# Mutations in a minibinder against a bacterial RES domain-containing protein

The target was a bacterial RES domain-containing protein.

Target sequence: MTVSVWRIASETPDYTAEGLGGKGAEITGGRWNRPGMPMVYSATNIALAALETVVHLNAGALPLNRLLVRIDIPDDVWFMRTNGDVNLLAVGWDVLPAGKVSLDIGDGWLRSNRTALFEVPSAIVPEETNVLINPRHADAGRITAVKTRRWTYDGRLTFGVALASRGGKK

Starting binder sequence: GDDDLKKAKEKLVKIVKEFFKKDEEWWREYLEEQGEKGIFTEEQKREKVRSHRRTVRLFVKKIRQ

Predicted complex (target, then binder):
């Protein structure tokens, strides 16, 4: 039996969308990893994966060549995951843009290498979770991924994200 | 002002709801297909639809705050 998690990933001639090496995040960094540290970002459901991607469109990324990827995790690997309870994380883990607090939490987990998976709250919908995958952990080889379909954004979502990014939040 | 922000938020809410309603239609079909292959149980299919809807509802609530 497996647990499925989801990501919306780009594909280029150099990188496949279903790759679990964490190369994209290694290059750019993210909320939980600094550049130079490979990490795979995923969400516990498709809607969350989509929302995470839409929010990042204003960071200069264009929604080109996106695919929905299902990541299948064996039950025993899932059971051993590290849990980042939102009530136990240090204040500031969810700041925008991502800051030292969440980066240090991710660095600590990666360096410990104790588990292949880290379930963390989403900064966008904190009641929901993302799942971080450490490509360097021994159990990472037991995780598989498959492309399911091309992911196409509604152009109106892009407009709405642009509106929100102009500081209309408060 | 505040009126303009409220209108922008409601426009975004409508777009989000419409987009994810169409995505849910694909999602239900995909879950049925994969369930026929034994990849998802009936309980898992129901849970996945509920999780999808819950995430959208929570995000809409966040837009409106």

All structures and binding outcomes here are a model's in silico predictions about the interface, not measurements.

## Helix 1 and the adjoining face of helix 2

Trp26→Glu, in binder helix 1, gave far lower predicted affinity than the starting design, which remained the parent. The tryptophan had rested against target Leu68, Thr148 and Arg149, whereas the glutamate only grazed target Lys100. That new neighbour suggested a shifted pose, so lost packing need not have been the cause.

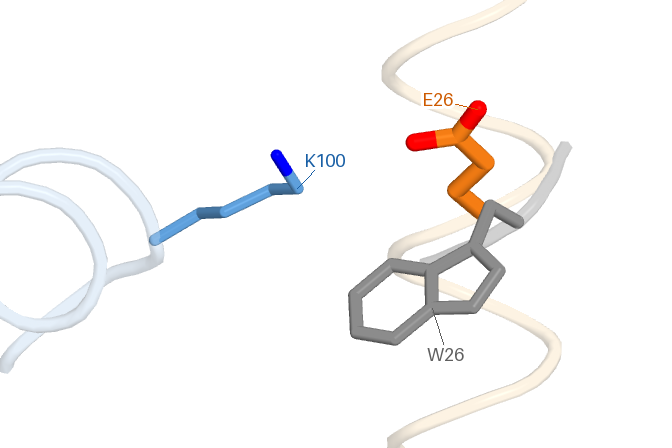
Trp26→Glu near target Lys100, with the parent laid onto the new pose, the old side chain gray, the new one orange and the target residue blue. Throughout, dashed lines are the polar contacts of just the one model drawn; the text counts only contacts that most of the models share.

Leu12→Phe, earlier in helix 1, strengthened the modelled interaction and was carried forward. Leucine had contacted target Gly160, and phenylalanine also reached Leu157 and Val161. Glycine leaves room on a helix surface, which the larger ring plausibly filled while meeting the nonpolar residues around it.

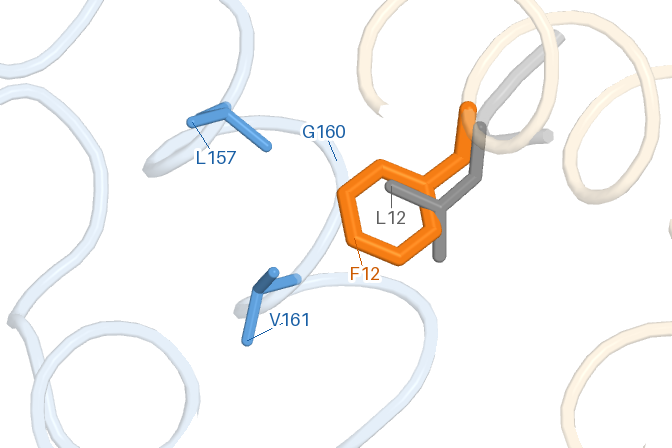
Leu12→Phe beside target Leu157, Gly160 and Val161.

Trp27→Leu/His52→Phe, spanning both helices, came out ahead in the prediction and became the parent. Leu27 gave up the tryptophan's packing against target Trp6 and only brushed Ile46, while Phe52 kept the histidine's contact with target Ala47 and added Ile46. Helix 2 may thus have taken over covering this nonpolar patch, but neither mutation could be credited alone.

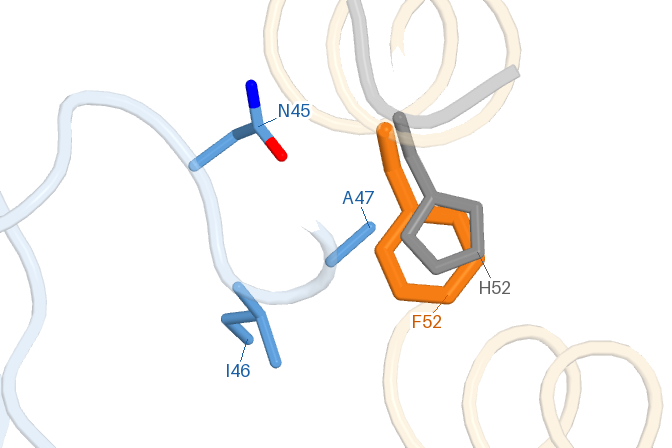
His52→Phe beside target Asn45, Ile46 and Ala47.

With Thr55→Asn in helix 2, predicted affinity fell sharply, and the parent was kept. Threonine had hydrogen-bonded to target Asn45 and Glu128 while nestling against Ala47 and Leu48. Asparagine lacks its methyl group and branching near the backbone, and may have fitted this mixed site poorly. The candidate could not be placed reliably, leaving its contacts unknown.

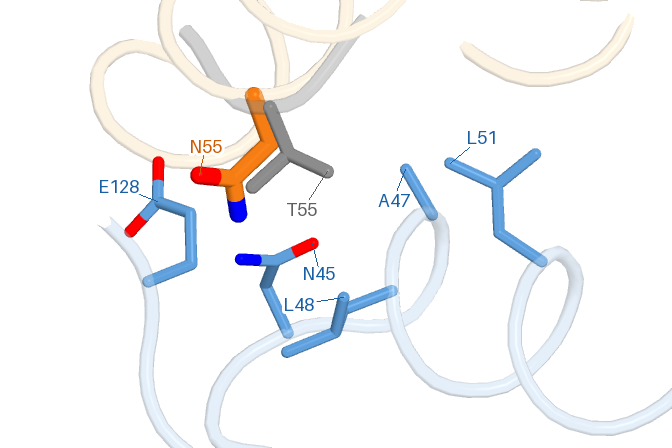
Thr55→Asn laid onto the parent's pose, with target Asn45, Ala47, Leu48, Leu51 and Glu128.

## The surface around target Trp151 and Ile46

Phe19→His/Phe52→Val, one mutation in each helix, left the prediction about level and was not retained. His19 kept target Asp154 and Leu157 but lost Trp151 and Tyr153, and Val52 only skimmed its patch. Binder Trp26 and Leu27 gained packing against target Ile46, which may have compensated.

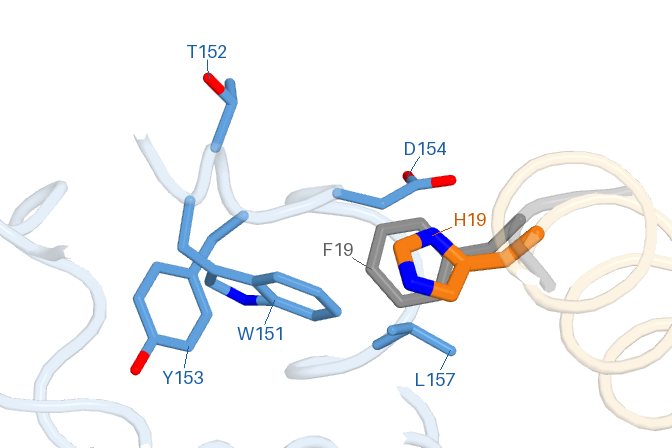
Phe19→His among target Trp151, Tyr153, Asp154 and Leu157.

Asp23→Gln, in helix 1, was expected to help binding and entered the parent. A salt bridge to target Arg149 became a hydrogen bond, while contact with target Trp151 persisted. The longer, neutral side chain may have reached the arginine more comfortably, or cost less to shield from water beside the aromatic ring.

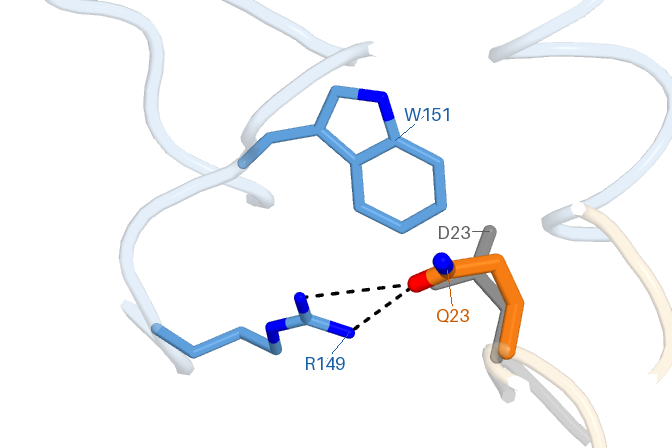
Asp23→Gln beside target Arg149 and Trp151.

Lys9→Tyr/Phe52→Ile, in helices 1 and 2, weakened the modelled interaction and was dropped. Lysine had lain against target Leu163, but tyrosine found no lasting partner. Ile52 held target Ala47 and lost Ile46, although binder Leu27 picked that contact up. Either mutation, or both, could have been responsible.

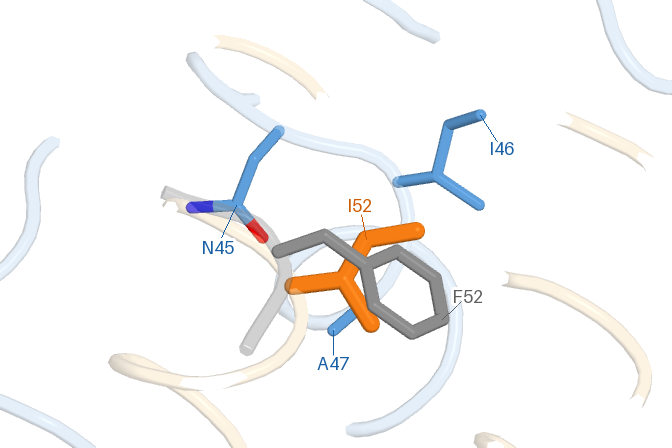
Phe52→Ile beside target Asn45, Ile46 and Ala47.

The helix 1 candidate Gln23→Phe came out behind in the prediction, so glutamine stayed. The ring kept target Trp151 and added Ile46 and Leu68, but forfeited the hydrogen bond to Arg149. Extra nonpolar contact apparently did not make up for removing a polar partner from that arginine.

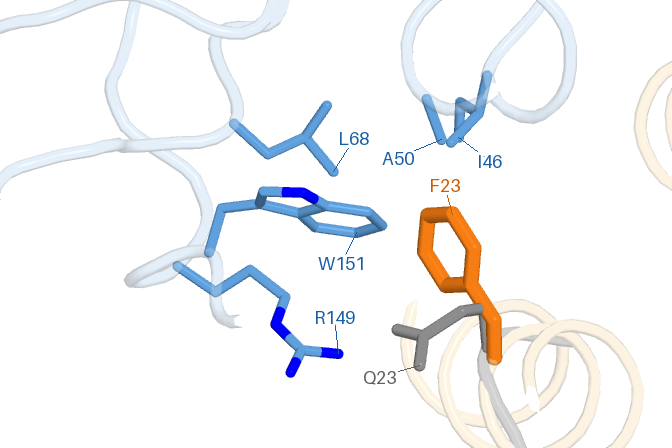
Gln23→Phe among target Ile46, Ala50, Leu68, Arg149 and Trp151.

## The inner face of helix 2

Thr55→Asn, now made in the parent carrying Gln23, gave much lower predicted affinity and was discarded. Asparagine still sat against target Asn45, Ala47, Leu48 and Glu128, but made none of the threonine's hydrogen bonds. This suggested that the site depended on the exact placement of a hydroxyl, which another polar group could not simply reproduce.

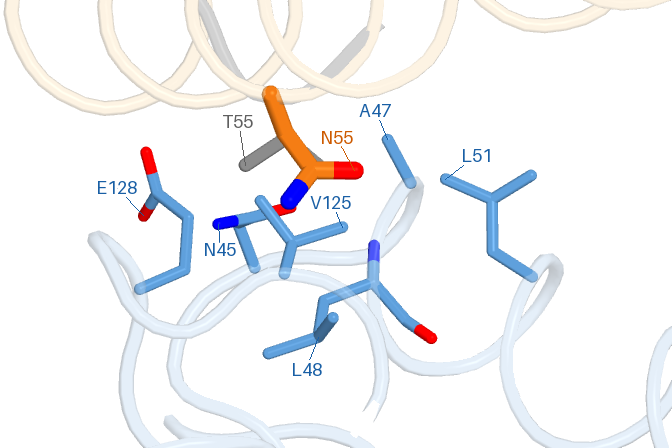
Thr55→Asn among target Asn45, Ala47, Leu48 and Glu128.

One turn along, Phe59→Arg made the modelled interaction far weaker and was not kept. Phenylalanine had occupied a hydrophobic site formed by target Leu51, Ile124, Val125 and Ala164. No dependable arrangement emerged for the arginine candidate, probably because burying a charge among those side chains is costly.

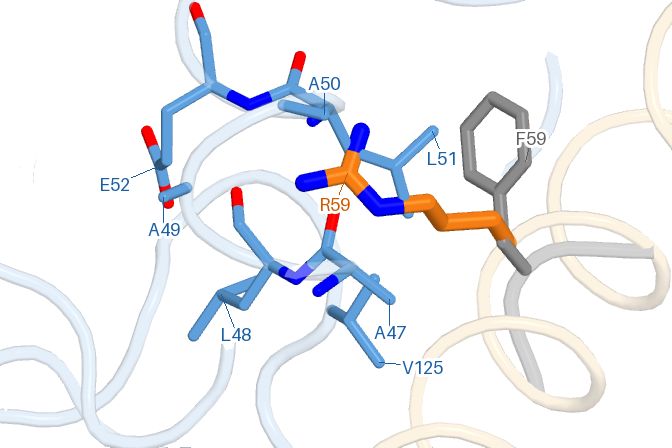
Phe59→Arg laid onto the parent's pose, near target Leu48, Leu51, Glu52 and Val125.

## The flanks and the connecting loop

Trp26→Arg, in helix 1, left predicted affinity essentially unchanged, and the parent stood. Arginine lost target Leu68 and Thr148 but stayed against Arg149 despite their like charges. New contacts from binder Lys9 to target Gly168 and binder Ile63 to target Leu163 may have offset this. The contacts did not explain why glutamate, in an earlier parent, had fared so much worse.

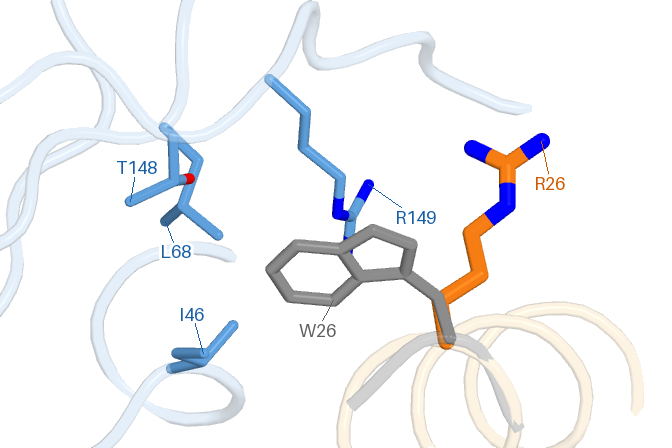
Trp26→Arg beside target Ile46, Leu68, Thr148 and Arg149.

Leu58→Ala, in helix 2, was expected neither to help nor to hurt, and was not adopted. Leucine had covered target Val125, Glu127 and Glu128, whereas alanine only brushed the first two. Packing on this partly charged surface seemed to contribute little.

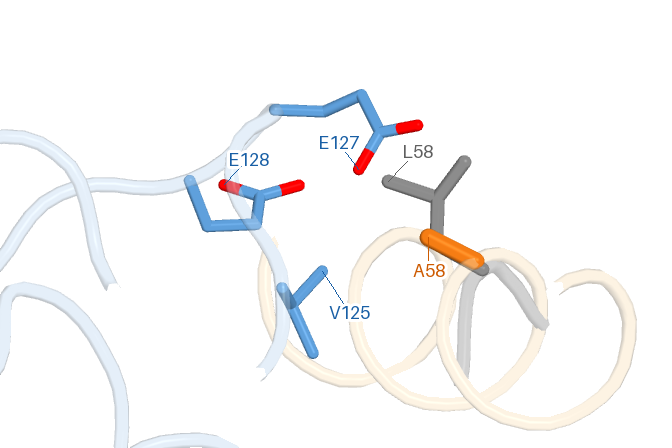
Leu58→Ala beside target Val125, Glu127 and Glu128.

After Ala8→Lys, early in helix 1, the modelled interaction was about as strong as before, so alanine remained. Its glancing contacts with target Phe159 and Leu163 gave way to firmer packing on Phe159. Lysine's hydrocarbon stem can lie along an aromatic ring, but this brought no evident benefit.

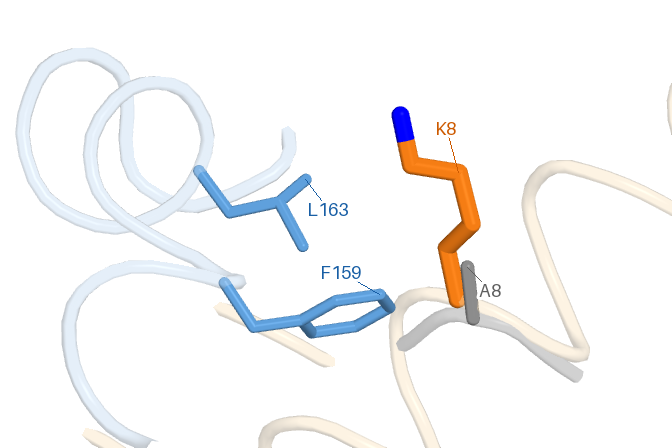
Ala8→Lys beside target Phe159 and Leu163.

Phe52→Leu, in helix 2, came out even in the prediction and was set aside. Leucine made only light contact with target Asn45, Ile46 and Ala47, where the ring had pressed on the latter two. Binder Leu27 again gained contact with target Ile46, suggesting that positions 27 and 52 could share coverage of this patch.

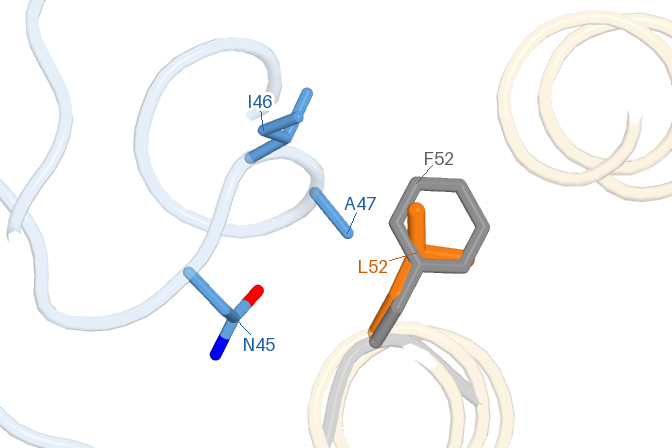
Phe52→Leu beside target Asn45, Ile46 and Ala47.

Trp26→Ser/Phe40→Tyr, in helix 1 and the loop, made no clear difference to predicted affinity and was not carried forward. Serine reduced the tryptophan's broad packing to a slight touch on target Arg149. Tyr40 packed against and hydrogen-bonded to target Ser4, which phenylalanine had only grazed. The effects may have cancelled, or both may have been small.

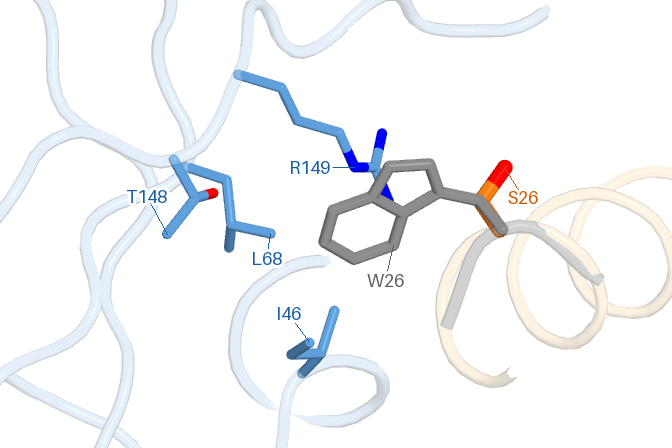
Trp26→Ser beside target Ile46, Leu68, Thr148 and Arg149.

The loop mutation Thr41→Ser left the modelled interaction much the same, and threonine was retained. It had leaned on target Met1, while serine made no persistent contact, implying that this touch at the target's terminus mattered little.

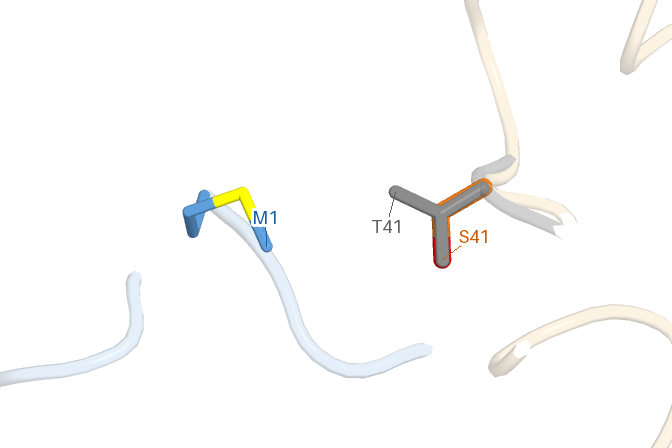
Thr41→Ser beside target Met1.

## The interface as a whole

The best design carried Leu12→Phe/Asp23→Gln/Trp27→Leu/His52→Phe, and its predicted affinity was far higher than that of the starting binder, with a confidently modelled interface.

Final binder sequence: GDDDLKKAKEKFVKIVKEFFKKQEEWLREYLEEQGEKGIFTEEQKREKVRSFRRTVRLFVKKIRQ

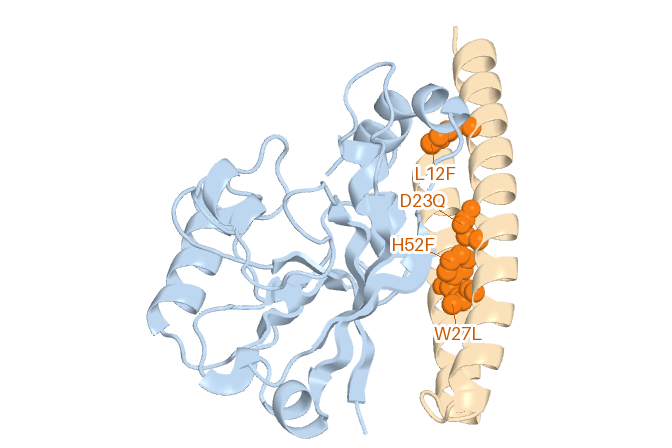
The whole final complex, with the target pale blue, the binder pale orange and the side chains that differ from the start as orange spheres.

On helix 2, the predictions favored two anchors: Thr55, hydrogen-bonded to target Asn45 and Glu128, and Phe59, in the hydrophobic site around target Leu51 and Val125. On helix 1, they favored a large nonpolar ring at position 12 over target Gly160, and a neutral hydrogen-bonding glutamine at 23 beside target Arg149. Binder Ile15 and Phe20 also made nonpolar contacts, and Tyr30 and Gln34 hydrogen-bonded to target Arg70, but these were never varied.

Near target Ile46 and Ala47, binder Leu27 and Phe52 were favored as a pair, although leucine served about equally at 52. Binder positions 8, 41 and 58 tolerated the substitutions tried, and position 26 did not require tryptophan. The predictions argued against asparagine at 55, arginine at 59, glutamate at 26, phenylalanine at 23, and Tyr9 combined with Ile52.